The target is the putative toxin of a toxin-antitoxin system from an Omnitrophica bacterium, a protein of the PIN family. The sequence used here may be just one domain of it.

Target sequence: MKILFDANVIISGFVSQGYSFDVIKDAASKHEVYCTEYLLKETQKSLSTKFPLSREAINSIINTVKKQFIEGKTANTVEKISRDPKDDQILADAVTNDIDIIITGDKDLLELKNYKGIKIIMPKDYWKL

Starting binder, a 63-residue minibinder: NPNYNPALFEKFASLVPGYVRVLEEDEEQGGVLSEEEKAQLMKEHDEALAQVEREYDEAIAAN

Computed backbone of the complex, before any changes:
């Protein structure tokens, strides 16, 4: 299975090392977990604005994610699907990389449930796969 | 991904929550850490992350 996490799920896993980290760790060992340039940039931005982390720490986190996951392609064409351009880019990236599952806490994405054959689920629903 | 390393991934991911928690607890207690003490904690945290990242790069290079 090819899996894409949104930036907030990645951040939650790294900052809290809680439920989201267990999901990320299991997915990385059993499946193909992807990242994209867009996802990495969103993750970096959110880390810098939300937490008291140095630039060096944020760079180390981003470099580790990039090395541990499969780096996919950022989509060149983005369809407007939602009210949020960030969600539209994630959907386009998922299609471009043939992603099977998006794991997110974003309600707007979750309301889609399925987009072009891509399942969109919460982290807690990962274990039902 | 052949570069995925679960032991190093977990080791890396354990460092950030510890650092963040120390700073959050200090704020809850009204800021008992000096700016110098906070800077030293940040430096130690950055060095710890860099060391694990170095271990990971060495493991990749050895493949």

The site is mostly helical. It has a hydrophobic patch made up of the target's Phe14, Phe21, Ile24 and Ile61, bordered by Lys25, Thr64, Lys67 and Gln68, with a loop from Pro52 to Ser54 on one flank. The binder lays its first helix across the patch, with Phe9, Phe12, Ala13 and Val16 facing the target. Its second helix runs along the target from Ser54 to Gln68, and its N-terminal loop lies near the target's Ala28 and Gln68.

All structures and changes in binding described here come from computation, and none has been measured in the lab. Each variant is built on the best design so far, the template, and is compared with it.

Following N1Q, the complex is predicted to be about as stable as before. The binder's Asn1 hydrogen-bonds to the target backbone from Lys67 to Phe69 and rests on Ile70. The longer glutamine keeps a bond to the backbone of Gln68 but otherwise moves to the target's Ala28 and Val33. This looks like an even trade, as one might expect at a free chain end, and the starting design remains the template.

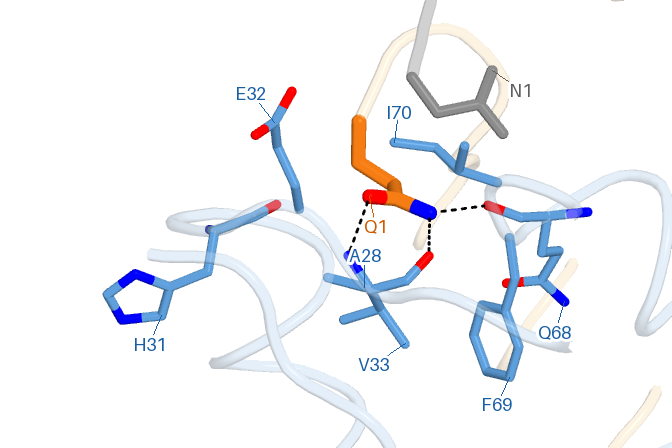
N1Q, with the old side chain in gray, the new one in orange and target residues, including Ala28, Val33, Gln68 and Ile70, in blue. Here and below, any dashes link polar atoms that lie close in one sampled model; the description keeps to bonds found in a majority of the models.

As for F12L+E53K, the binder ends up with far worse predicted binding. In the template, its Phe12 sits against the target's Phe14, Ser60, Ile61 and Thr64, while its Glu53 hydrogen-bonds to Ser60 and Asn63 and forms a salt bridge with Lys67. The variant cannot be placed reliably on the target, so there are no new contacts to read. Leucine may cover the patch less well than a ring does, and the new lysine may be repelled by Lys67, but the two effects cannot be separated.

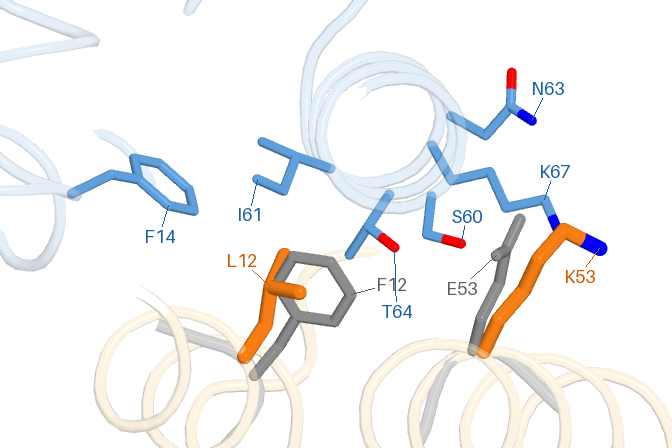
F12L+E53K, shown with target residues Phe14, Ser60, Ile61, Asn63, Thr64 and Lys67.

In the model, E53G appears to be neutral. Glycine gives up the salt bridge and side-chain hydrogen bonds and only grazes the target's Thr64 and Lys67, while the binder's Asn3 picks up a bond to the Lys67 backbone. Exposed polar contacts often earn little because water competes for them. Losing the glutamate is therefore unlikely to explain the previous result by itself, which leaves the added positive charge, the change at Phe12, or both. The template keeps Glu53.

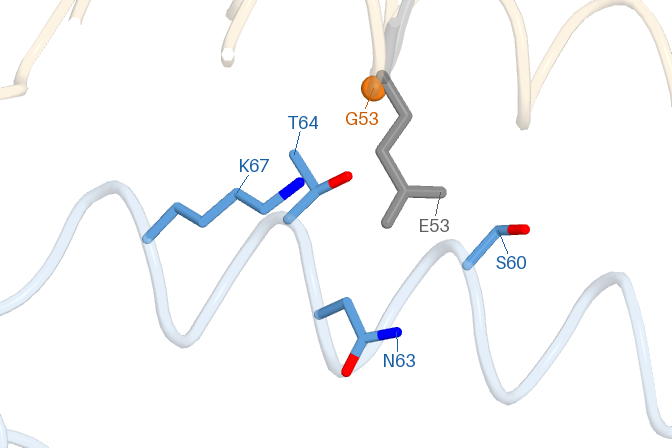
E53G, shown with target residues Ser60, Asn63, Thr64 and Lys67.

With F9W+L23Y, the predicted association seems to deteriorate. The binder's Phe9 normally nestles among the target's Phe14, Phe21, Ile24, Thr64 and Gln68, and its Leu23 lies against the target's Pro52. Both replacements are bulkier, and the binder no longer finds a convincing position. Tryptophan may be too large for such an enclosed spot, though the tyrosine could also be responsible.

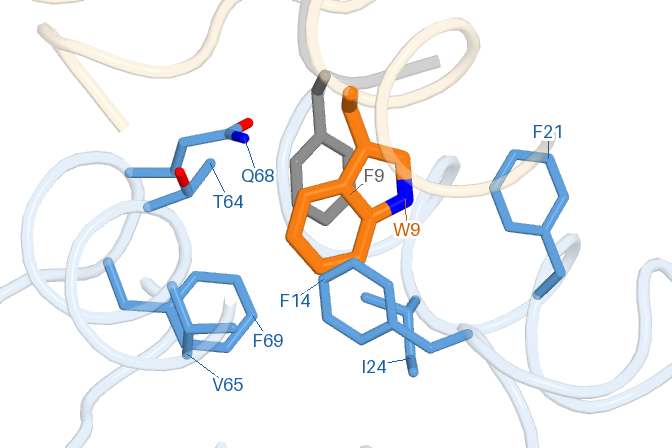
F9W, shown with target residues including Phe14, Phe21, Ile24, Thr64 and Gln68.

The N3Y+F12T variant is expected to lose a great deal of affinity, and its placement on the target is uncertain. The binder's Asn3 makes only glancing contact with the target's Lys67 and Gln68, so suspicion falls more naturally on position 12. Threonine is small, partly polar and poorly suited to helices, and could hardly replace a ring against the target's Phe14 and Ile61. Still, the tyrosine is not tested separately.

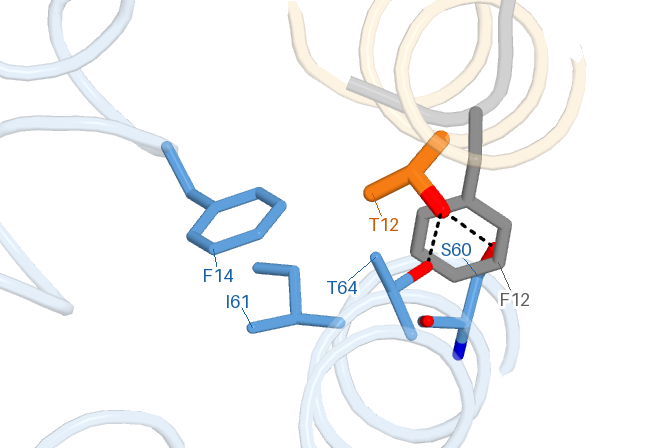
F12T, shown with target residues Phe14, Ser60, Ile61 and Thr64.

Following Y4F, the modelled complex is more stable. The binder's Tyr4 lies on the target's Ala28, Ser29 and Gln68 with no hydrogen bond from its hydroxyl. Phenylalanine stays on Ala28 and Gln68 and reaches Lys25 in place of Ser29. The binder's Asn1 also shifts, leaving the target's Ile70 to form backbone hydrogen bonds with Ala28 and His31. Removing an unused polar group probably lets the ring settle more easily on a largely nonpolar surface. Y4F enters the template.

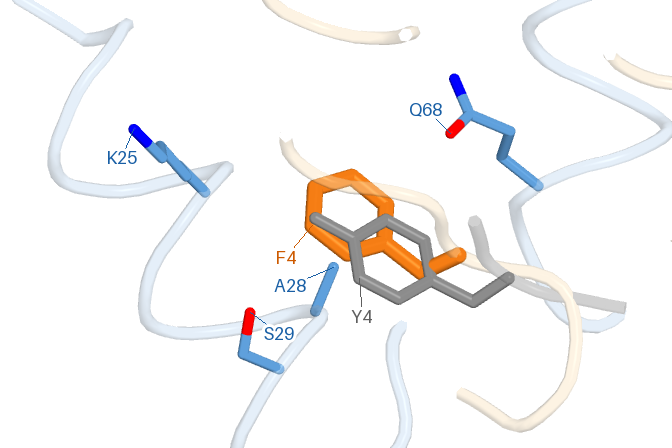
Y4F, shown with target residues Lys25, Ala28, Ser29 and Gln68.

As for L23M+M42E, the binder ends up binding far better in the prediction. Its residue 23 still lies on the target's Pro52 and its residue 42 on Ser54, so the local contacts do not explain the gain. The visible changes are further along the first helix. The binder's Phe9 moves off the target's Lys25 and onto Thr64 and Phe69, and its Val16 exchanges Val15 and Leu53 for Phe14. The helix may be seating better in the hydrophobic patch, although neither substitution can be credited alone. Both are carried forward.

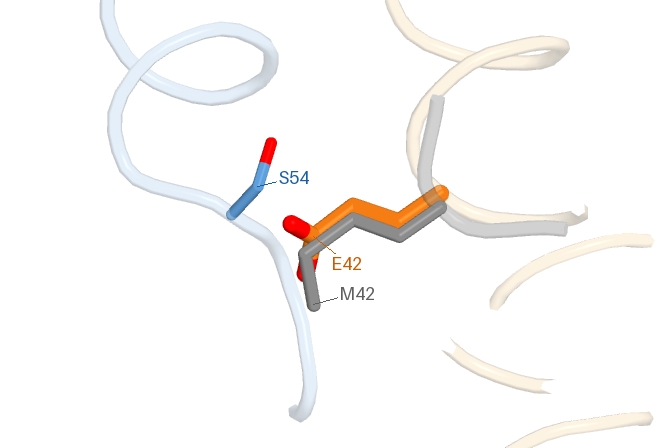
M42E, shown with the target's Ser54.

According to the model, Y19R+E42Q appears to compromise binding severely. The binder's Tyr19 rests on the target's Leu53, whereas arginine only brushes Pro52 and Leu53. Gln42 touches the target's Ser54 just as the glutamate does, but the binder's Phe9 slips from Thr64 and Phe69 back toward Lys25. A flexible, charged side chain is plausibly a poor replacement for a ring beside a nonpolar loop, though the charge lost at position 42 may matter too.

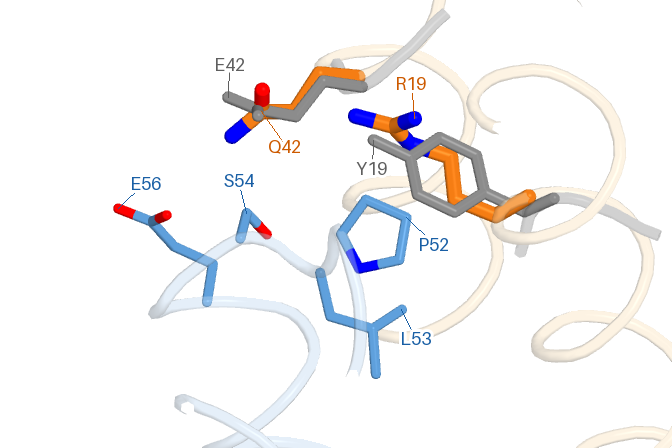
Y19R+E42Q, shown with target residues Pro52, Leu53, Ser54 and Glu56.

With S14N, the computed association seems to deteriorate. The binder's Ser14 hardly reaches the target's Gln17, and asparagine makes a hydrogen bond to it. At the same time, the binder's Phe9 loses the target's Thr64 and Phe69, and its Glu53 no longer lies against Ser60. A new bond at the rim apparently does not make up for looser packing in the middle.

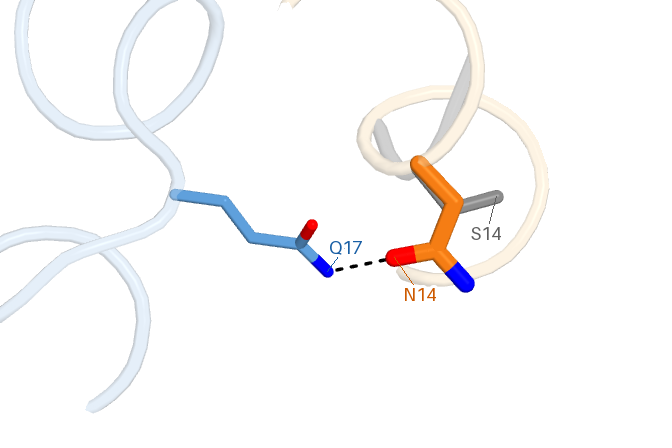
S14N, shown with the target's Gln17.

The F9S+S14E variant is predicted to lose affinity. Ser9 touches the target's Phe21 and hydrogen-bonds to Gln68, but abandons the ring's contacts with Phe14, Ile24, Thr64 and Phe69. Glu14, like the serine before it, only skims the target's Gln17. The binder also loses the salt bridge from its Glu10 to Lys25 and the backbone bond from its Asn5 to Gln68. The space vacated by Phe9 is the likelier cause, although the pair does not isolate it.

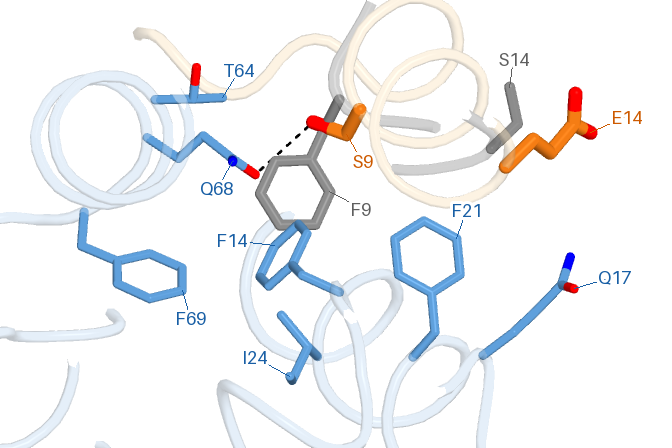
F9S+S14E, shown with target residues including Phe14, Gln17, Phe21, Ile24, Gln68 and Phe69.

Following E10S+D46Y, the predicted complex is much less stable. The binder's Glu10 lies on the target's Phe21 and pairs with Lys25, while serine retains only a hydrogen bond to the lysine. On the second helix, Tyr46 still touches the target's Glu56 but lacks the aspartate's hydrogen bond to Ser54. The binder's Phe9 again loses Phe69. Polar anchors weaken on both helices at once, and either change could account for the drop.

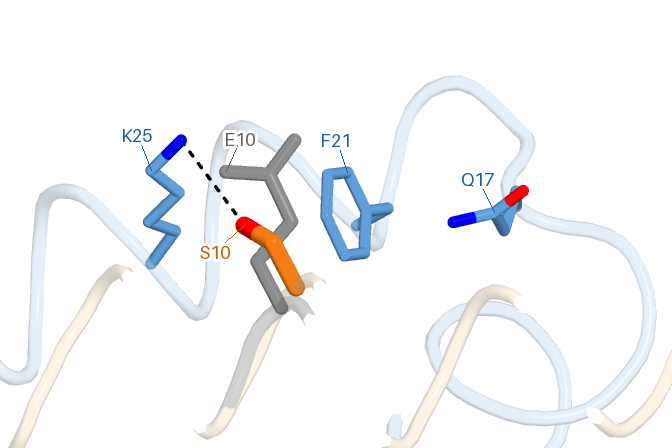
E10S, shown with target residues Gln17, Phe21 and Lys25.

As for A13S, the binder is expected to end up binding worse. Its Ala13 faces the target's Phe14 and Phe21. Serine keeps both contacts and adds Gln17, but its hydroxyl finds no hydrogen-bond partner on the target. The binder's Phe9, one turn away, comes off Thr64, Gln68 and Phe69. I read this as the cost of putting a polar group against aromatic rings.

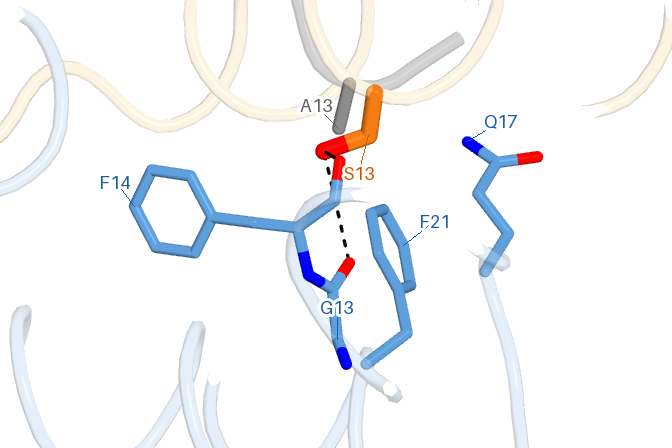
A13S, shown with target residues Gly13, Phe14, Gln17 and Phe21.

In the prediction, N3R appears to boost binding. Where the binder's Asn3 scarcely meets the target's Lys67 and Gln68, arginine hydrogen-bonds to the backbone of Lys67, and the other contacts are unchanged. Its long side chain may help tether the N-terminal loop by donating to a carbonyl. Arg3 joins the template.

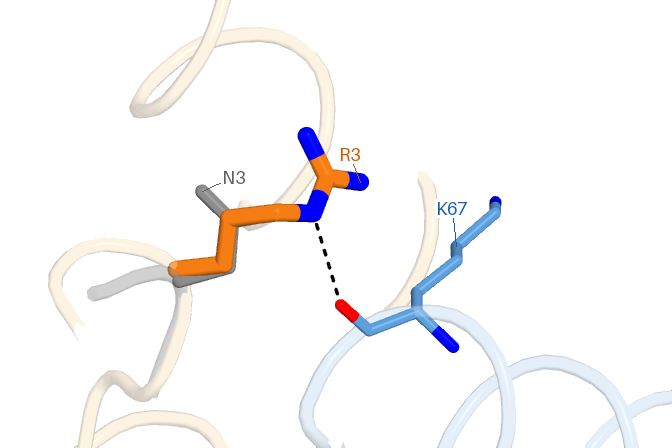
N3R, shown with the target's Lys67.

With P17S+Y56M, the modelled association seems to improve. The binder's Ser17 keeps the proline's contacts with the target's Val15 and Ser16, and adds a backbone-to-backbone hydrogen bond with Phe14 and a hydrogen bond to Gln17. That makes chemical sense, since serine has both an amide hydrogen and a hydroxyl that proline lacks. Met56 gives up the tyrosine's contacts with the target's Lys67, including a bond to its backbone, and lies on Thr64 and Gln68. The binder's Ala13 and Ser14 also engage Gln17, and the backbone of its Arg3 bonds to Gln68. Position 17 offers the clearer explanation, but the gain belongs to the pair, and both substitutions are kept.

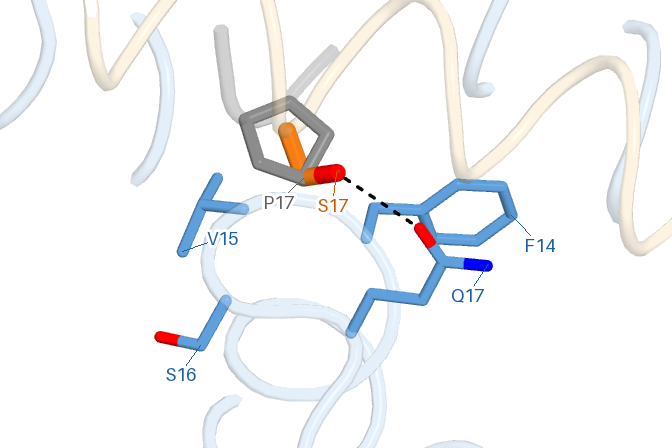
P17S, shown with target residues Phe14, Val15, Ser16 and Gln17.

The F12P variant is predicted to lose much of its affinity, and no dependable bound arrangement emerges. Proline removes the ring that covers the target's Phe14, Ser60, Ile61 and Thr64. This is the only substitution at position 12 made alone, and it agrees with the leucine and threonine variants. Proline is also likely to distort the helix, however, so the loss may reflect more than the missing ring.

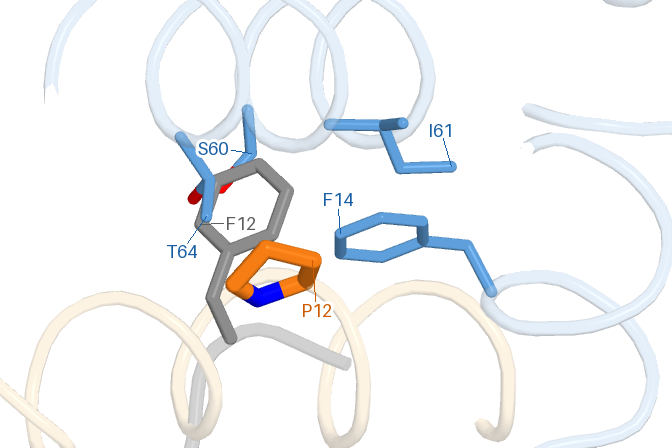
F12P, shown with target residues Phe14, Ser60, Ile61 and Thr64.

Following A13F, the computed complex is about equally stable. In this template the binder's Ala13 touches the target's Gln17 and Phe21, and phenylalanine reaches Phe14, Phe21, Ile61 and Thr64. Its neighbors give way, with the binder's Phe9 losing Thr64 and its Phe12 and Val16 losing Phe14. The new ring seems to take over surface that was already covered. Taken with A13S, this suggests that position 13 tolerates bulk better than polarity. The template keeps alanine.

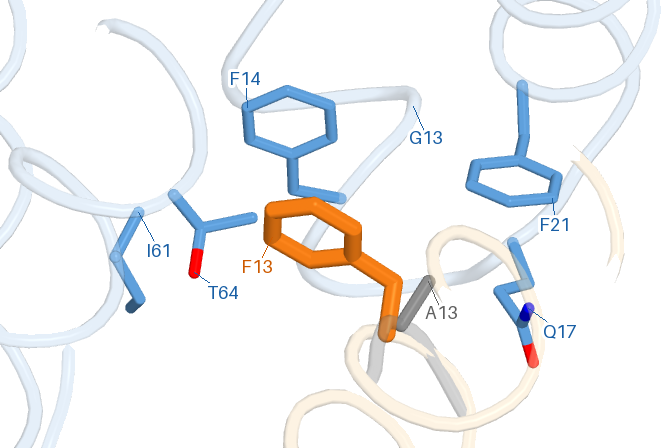
A13F, shown with target residues including Phe14, Gln17, Phe21, Ile61 and Thr64.

As for R3N, the binder ends up with about the same predicted binding. Restoring asparagine removes the contacts with the target's Lys67, but the binder's backbone at this position still bonds to Gln68, and its Asn1 gains a bond to the Val33 backbone. Arginine's earlier advantage thus seems to depend on context, perhaps because the loop now has other ways to hold on. The template keeps Arg3.

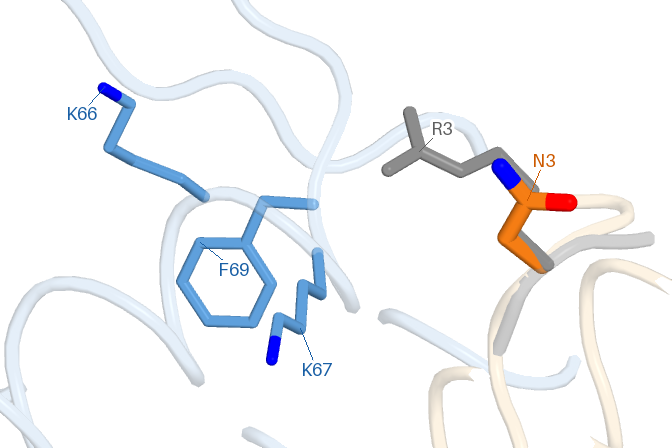
R3N, shown with target residues Lys66, Lys67 and Phe69.

The best design overall carries N3R+Y4F+P17S+L23M+M42E+Y56M. It is predicted to bind far better than the starting design, and its interface is modelled with confidence.

Final binder: NPRFNPALFEKFASLVSGYVRVMEEDEEQGGVLSEEEKAQLEKEHDEALAQVEREMDEAIAAN

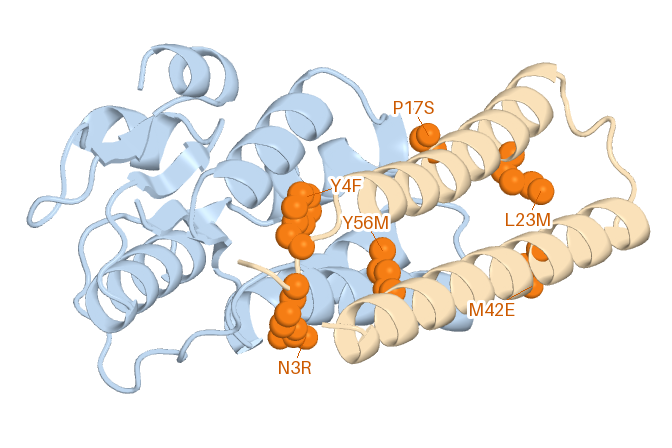
The final complex, with the target in pale blue, the binder in pale orange and the side chains that differ from the start as orange spheres.

The predictions favor a binder that covers this target's hydrophobic patch from one helical face. That means phenylalanine at binder positions 9 and 12, with Phe9 reaching as far as the target's Phe69, a nonpolar residue at 13, and Val16 alongside. Every variant that replaces either ring fares worse, though most carry a second substitution. On the flanks, the predictions favor phenylalanine over tyrosine at binder position 4, and the retention of Tyr19 against the target's Leu53. Met23 with Glu42, and Ser17 with Met56, are each supported as pairs.

Around the rim, the favored design keeps a small serine at binder position 14, Glu10 against the target's Lys25, and Asp46 against Ser54, although the two acids are only tested together. Binder positions 1 and 3 and the salt bridge from position 53 look more forgiving. The things to avoid are small or polar side chains in place of the core rings, a hydroxyl at position 13, proline at 12, and extra rim contacts that come at the expense of packing in the center.